# Recognition of a CARD Surface by a Minibinder

The binder covers a helical surface of a CARD domain-containing protein from Protacanthopterygii. This surface mixes small residues, which leave the helix backbone accessible, with larger hydrophobic, aromatic and acidic side chains. A 92-residue minibinder lies against it, making contact mainly through its β-strands.

Target sequence: IHHLLGQKNNRVEFVDRHRSALIQTVTMVMPIADDLLQRGMMQGEKYAIIHAARTSQDQMRELYKILNNGEVKSAFYKILQDKERFLVQDLGGSIHTGARAHTHTPSNAE

Starting binder sequence: MKKKFQVIKISENDYVVLAFEEDEDTGKRKLKGSFNFDVEKDGDELKPKVLSEYRLSEEEVIYYVILLVKLIKKIKDFPKSLEIELEELEKI

Co-folded model of the target and the binder:
Amino acid sequence: IHHLLGQKNNRVEFVDRHRSALIQTVTMVMPIADDLLQRGMMQGEKYAIIHAARTSQDQMRELYKILNNGEVKSAFYKILQDKERFLVQDLGGSIHTGARAHTHTPSNAE
Amino acid sequence: MKKKFQVIKISENDYVVLAFEEDEDTGKRKLKGSFNFDVEKDGDELKPKVLSEYRLSEEEVIYYVILLVKLIKKIKDFPKSLEIELEELEKI
Repeated sequence: IHHLLGQKNNRVEFVDRHRSALIQTVTMVMPIADDLLQRGMMQGEKYAIIHAARTSQDQMRELYKILNNGEVKSAFYKILQDKERFLVQDLGGSIHTGARAHTHTPSNAE
Repeated sequence: MKKKFQVIKISENDYVVLAFEEDEDTGKRKLKGSFNFDVEKDGDELKPKVLSEYRLSEEEVIYYVILLVKLIKKIKDFPKSLEIELEELEKI
């Protein structure tokens, strides 16, 4: 259990540390918002605001407003690993599975 | 399975709609998609314009918007958020 708590802290730190980079680089925001909504971590009203925002940057800024605790931040990190694996790897995220043979860095996976 | 909508008024004339399917037995819902439209008032007429859709076809969205305009006309002070079943919406 102590090991699992350390992993959660690392995920939360990643999300906080890389806020600016993620806002600038994540373009497919609605698939992430779908997952958070389905997990019960986002209200429909916030989802609607995200949907209606005019740029991916503004969508991400609105999404970050609901990342207000460690549980939601950890879920967001896991969603990023699933949908933005190489971006997470480039920013220095944790890697817990084996690397692919033809890459210079291990593949991200949770 | 029932089709349900959460209609969210994000500004005076601007709406975003979340389309769900809800399992009647469990009460669990799955988001199927969403769309954004605005409504311009022109005298007694409401003129909708679809701004965007996500995971829904343009044809579905047009059909839903036609029904939603009828609902908007019937409610004097449309609430910030309203849930309605498709079947109920089709009856207005």

All structures here are predicted, and every statement about binding is computed from them rather than measured. Each trial makes one or more swaps in the template, meaning the best design so far, and is compared with it.

## The helical face and its acidic residues

The first trial swaps L to Y at binder position 18, where the leucine of strand 2 rests against target G44 and Y47. Our model suggests that this swap greatly hinders recognition of the target. The variant cannot be placed on the target with confidence, probably because a long, rigid phenol does not fit the space that leucine occupies.

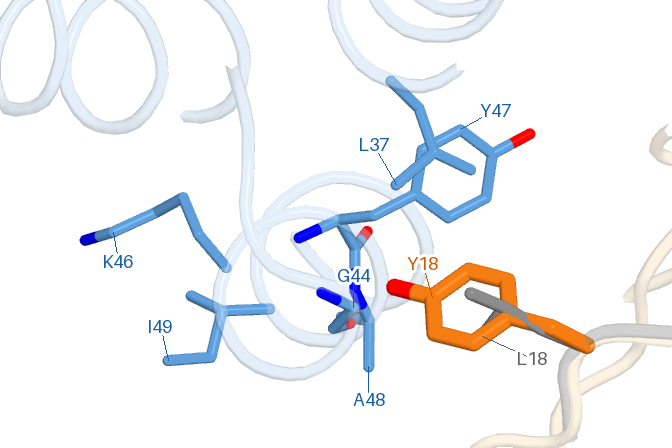
L to Y at position 18, overlaid on the template's pose near target G44 and Y47, with the old side chain gray, the new one orange and target residues blue. These views use one predicted model apiece and draw its polar contacts as dashes; the text counts only contacts that most of the models share.

On strand 4, binder Y54 touches target M30 and D34 and hydrogen bonds to the latter. The next swap is Y to F at position 54. In the modelled complex, this variant binds far less favorably than the template, and no reliable pose emerges. Phenylalanine lacks only the hydroxyl, which suggests that the bond to the target carboxylate matters.

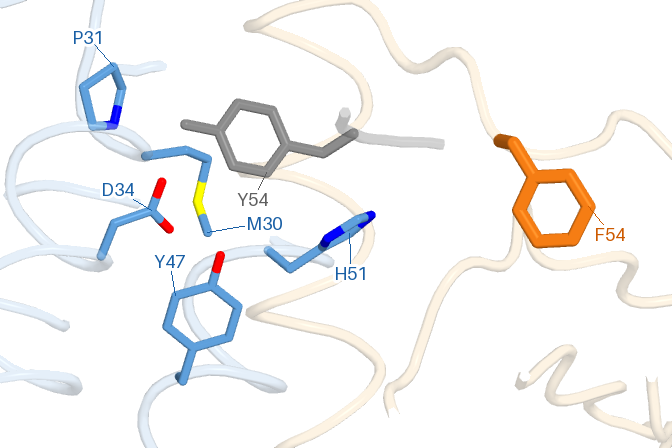
Y to F at position 54, overlaid on the template's pose near target M30, P31 and D34.

Binder I8, on strand 1, lies against target G44, E45 and A48. What swapping I to L at position 8 does is sharply reduce predicted binding. Leucine keeps target E45 and A48 but loses G44, and binder F20 parts from target L37. Moving the side-chain branch away from the backbone may disturb how the sheet sits on the helices.

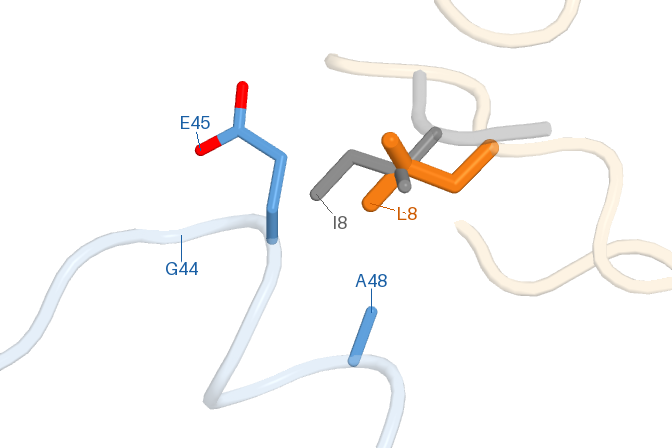
I to L at position 8, beside target G44, E45 and A48.

The same isoleucine, with the same contacts, is next swapped I to V at position 8. Against the target, this variant is predicted to perform better than the template, and it becomes the new template. Valine also loses target G44, so that loss alone cannot explain the leucine result. Binder Q6 now touches target G44 and hydrogen bonds to E45, while binder I10 reaches target A48. A smaller residue that retains β-branching plausibly lets the strand settle closer.

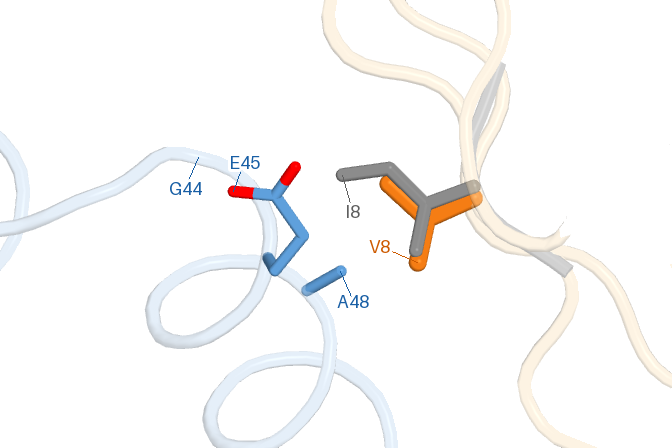
I to V at position 8, beside target G44, E45 and A48.

## Strands 2 and 3

The following trial pairs D to N at position 14 with R to I at position 29. Binder D14 has no stable target contact, and binder R29 hydrogen bonds through its backbone to target Q38. Judged against the template, the pair confers improved predicted binding, and both swaps are carried forward. Binder N14 grazes target A52, binder I29 keeps the backbone bond, and binder I10 gains contact with target A52. Removing a charge or adding a strand-favoring isoleucine could each help, but their effects cannot be separated.

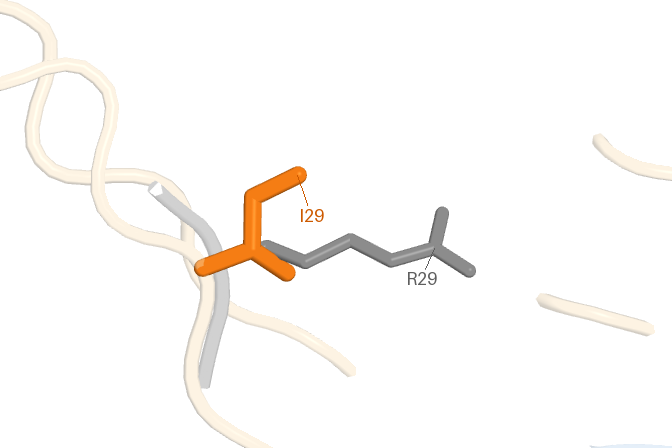
R to I at position 29, with no target residue near enough to be drawn.

Binder V17 sits on strand 2 without steadily touching the target. After a swap of V to A at position 17, the predicted affinity is about the same, and the template is retained. Alanine makes no steady contact either, although binder N36 now meets target A52. The side chain at position 17 probably points away from the interface.

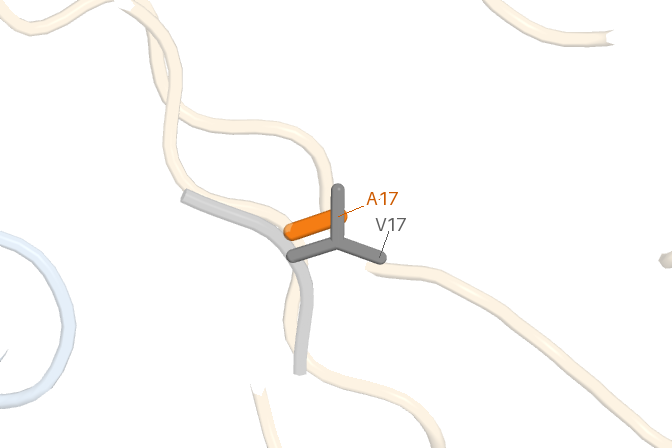
V to A at position 17, with no target residue within drawing range.

Swapping L to G at position 18 removes the side chain that meets target G44 and Y47. Our model suggests that this severely hinders recognition, and it finds no dependable pose. Glycine would leave a gap and make the strand more flexible. Together with the tyrosine result, this implies a need for a hydrophobic group of about leucine's size.

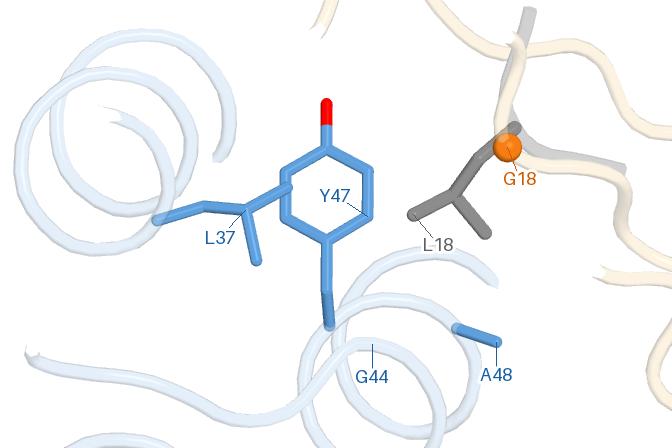
L to G at position 18, with target L37, G44, Y47 and A48.

## Around the target histidine

Binder N14 only brushes target A52, while binder S52 on strand 4 hydrogen bonds to target H51. One trial swaps N to V at position 14 and S to T at position 52. In the modelled complex, this variant binds far less favorably than the template. The valine makes no stable contact, and the threonine only skims the histidine. Binder N36 gains target H51, but binder V8 loses target E45 and binder V16 loses target A52. The sheet seems to shift, and either swap could be responsible.

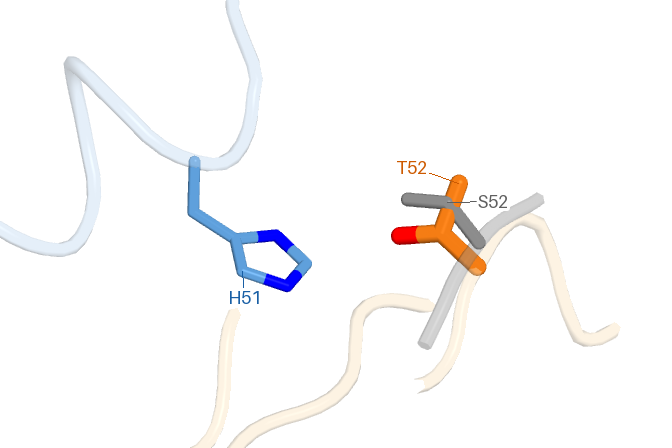
S to T at binder position 52, beside target H51.

A swap of S to A at position 52, made alone, removes the binder hydroxyl that bonds to target H51. Its predicted effect is to reduce binding. Alanine retains only a marginal contact with the histidine, so the hydrogen bond appears useful. Threonine also fails to form it in the preceding trial, suggesting that the hydroxyl must be well positioned.

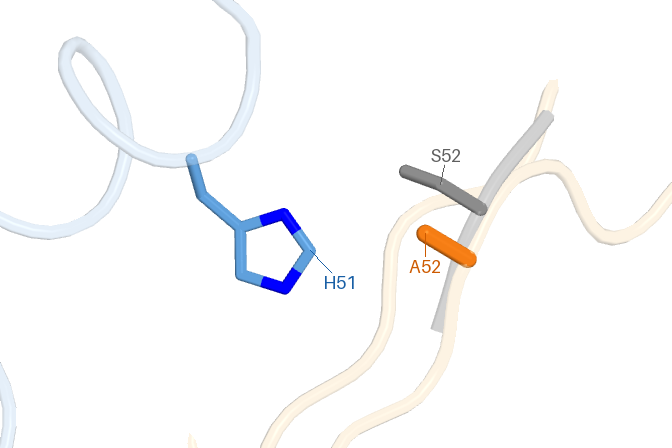
S to A at binder position 52, beside target H51.

## Across the face of the sheet

Binder Q6 on strand 1 rests on target G44, and the next swap is Q to E at position 6. Against the target, this variant is expected to perform on par with the template, which stays in place. Glutamate preserves the contact. Its similar shape apparently suffices, even with a negative charge near target E45.

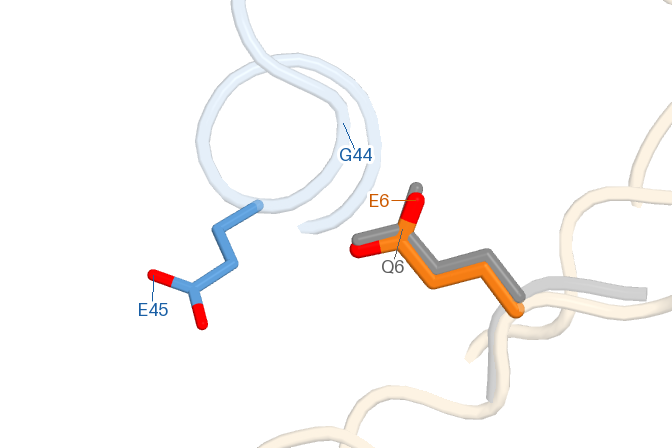
Q to E at position 6, beside target G44 and E45.

Another trial combines L to A at position 18 with S to N at position 34. Binder L18 contacts target G44 and Y47, while binder S34 lies against target Y47 and hydrogen bonds to it and to H51. Judged against the template, the pair confers greatly diminished predicted binding, with no trustworthy pose. A cavity left by alanine would fit the earlier results at position 18, although the larger asparagine might also disrupt the polar contacts.

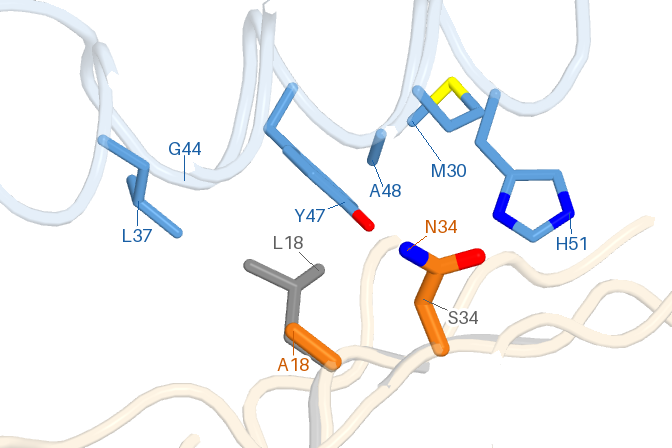
L to A at position 18 and S to N at position 34, overlaid on the template's pose near target G44, Y47 and H51.

Next come Q to T at position 6 and Y to M at position 54. In the template, the glutamine touches target G44, and the tyrosine covers target M30, P31 and D34 while hydrogen bonding to the aspartate. After these swaps, the predicted affinity is lower. Threonine makes no lasting contact, methionine meets target M30 and H51, and binder I29 loses its backbone bond to target Q38. Losing the tyrosine hydroxyl may again contribute, but this trial does not isolate it.

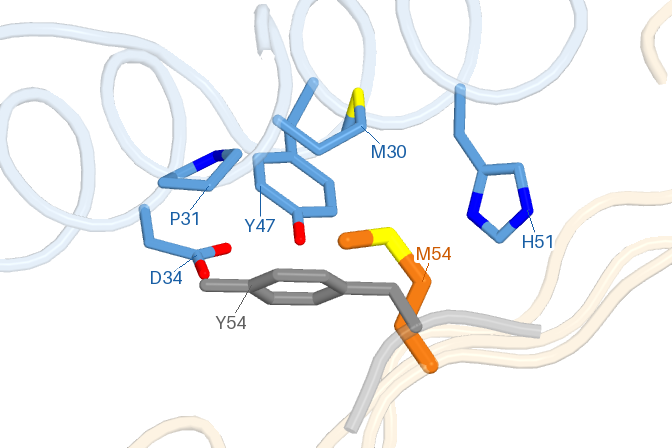
Y to M at position 54, with target M30, P31, D34 and H51.

Binder V8 sits against target E45 and A48, and is now swapped V to L at position 8. Our model suggests that this strongly hinders recognition, leaving the binder without a well-defined placement. Leucine thus fares poorly in both backgrounds, supporting the inference that this site prefers a compact, β-branched side chain.

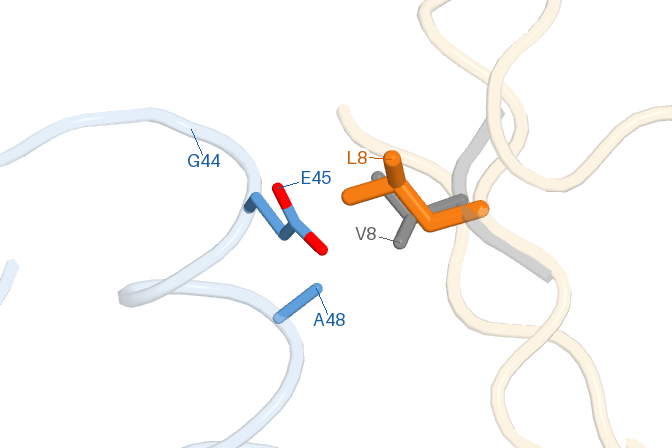
V to L at position 8, overlaid on the template's pose near target G44, E45 and A48.

The next trial swaps N to H at position 14 and R to S at position 55. The asparagine lightly touches target A52, and the arginine, in a loop, forms a salt bridge with target D34. In the modelled complex, the variant binds about as favorably as the template and is not adopted. Histidine rests more fully on target A52 and binder N36 reaches target H51, while the salt bridge and the backbone bond to target Q38 disappear. Either the gains offset the losses, or these contacts contribute little.

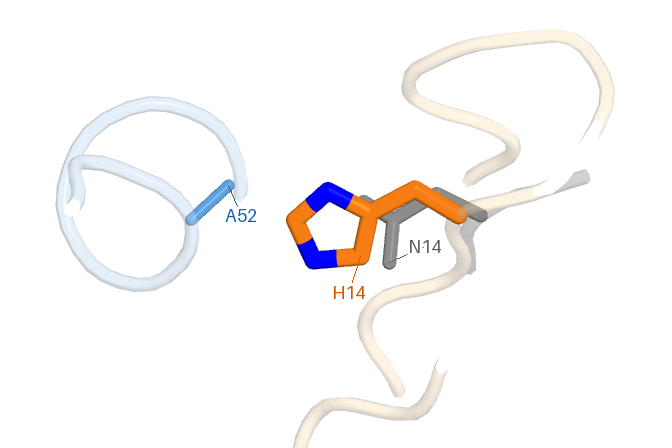
N to H at position 14, beside target A52.

## The patch around target L37

Binder L31 on strand 3 contacts target D34, L37 and Y47, sharing the tyrosine with binder L18, which also meets target G44. What swapping L to D at position 18 and L to V at position 31 does is greatly reduce predicted binding. No credible pose remains. Burying a carboxylate is likely to be costly, and valine may not reach as far as leucine, but the share of each is unknown.

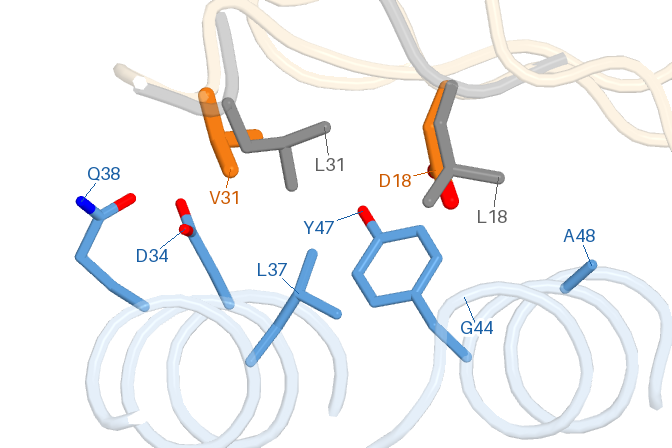
L to D at position 18 and L to V at position 31, overlaid on the template's pose near target L37, G44 and Y47.

Binder F20 on strand 2 leans against target L37, and the swap here is F to E at position 20. Against the target, this variant is predicted to perform worse than the template. Glutamate finds no steady partner, and binder I29 loses its backbone bond to target Q38. A charged side chain is probably a poor substitute for a ring covering a hydrophobic residue.

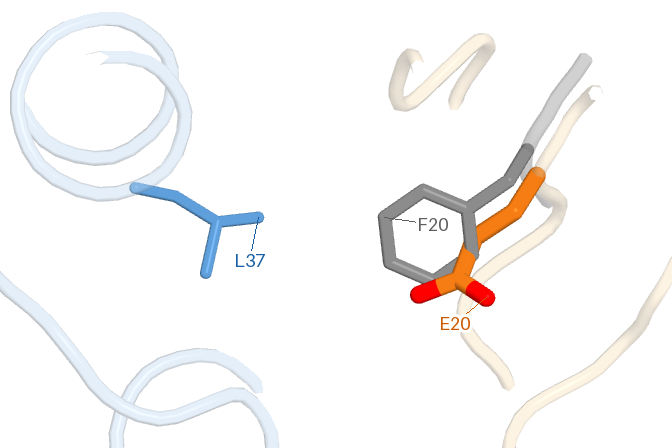
F to E at position 20, beside target L37.

A further trial swaps V to L at position 16 and L to K at position 31. Binder V16 touches target A48, H51 and A52, and binder L31 touches target D34, L37 and Y47. Judged against the template, the pair confers greatly diminished predicted binding, and the pose becomes uncertain. Leucine may crowd the helix, or lysine may bring charge into a largely nonpolar patch. There are no reliable contacts to distinguish these explanations.

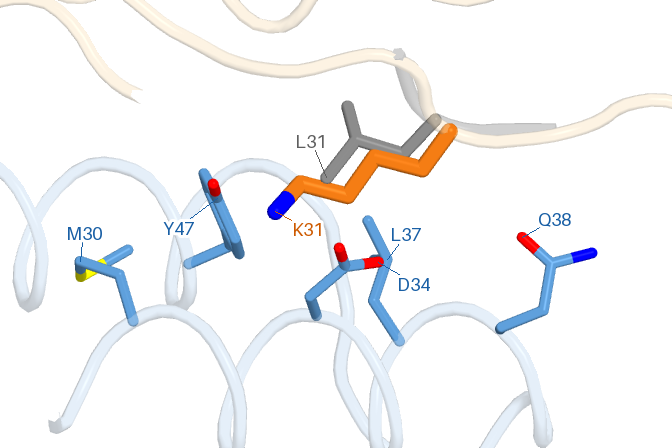
L to K at position 31, overlaid on the template's pose near target D34, L37 and Y47.

## The whole interface

The best design overall comes from the fifth trial and carries I to V at position 8, D to N at position 14 and R to I at position 29. It is predicted to bind better than the starting design, with a confidently modelled interface.

Final binder sequence: MKKKFQVVKISENNYVVLAFEEDEDTGKIKLKGSFNFDVEKDGDELKPKVLSEYRLSEEEVIYYVILLVKLIKKIKDFPKSLEIELEELEKI

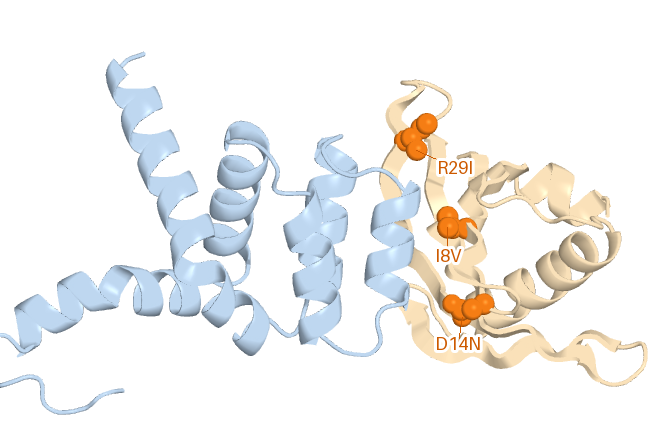
The final complex, with the target pale blue, the binder pale orange and the side chains that differ from the start as orange spheres.

The predictions favor a sheet of closely fitted hydrophobic side chains. Binder position 8 does best with valine against target E45 and A48, position 18 with leucine against target G44 and Y47, and position 20 with phenylalanine against target L37. Binder V16 and L31 also seem worth preserving, although they are changed only in paired swaps.

Among polar groups, the predictions favor the hydroxyl of binder Y54 for target D34 and that of binder S52 for target H51, with less direct support for binder S34. They tolerate glutamate at binder position 6, alanine at 17, and histidine at 14 together with serine at 55. They disfavor leucine at position 8, a much larger or smaller residue at 18, charge within the hydrophobic contacts, and removal of the hydroxyl at 52 or 54.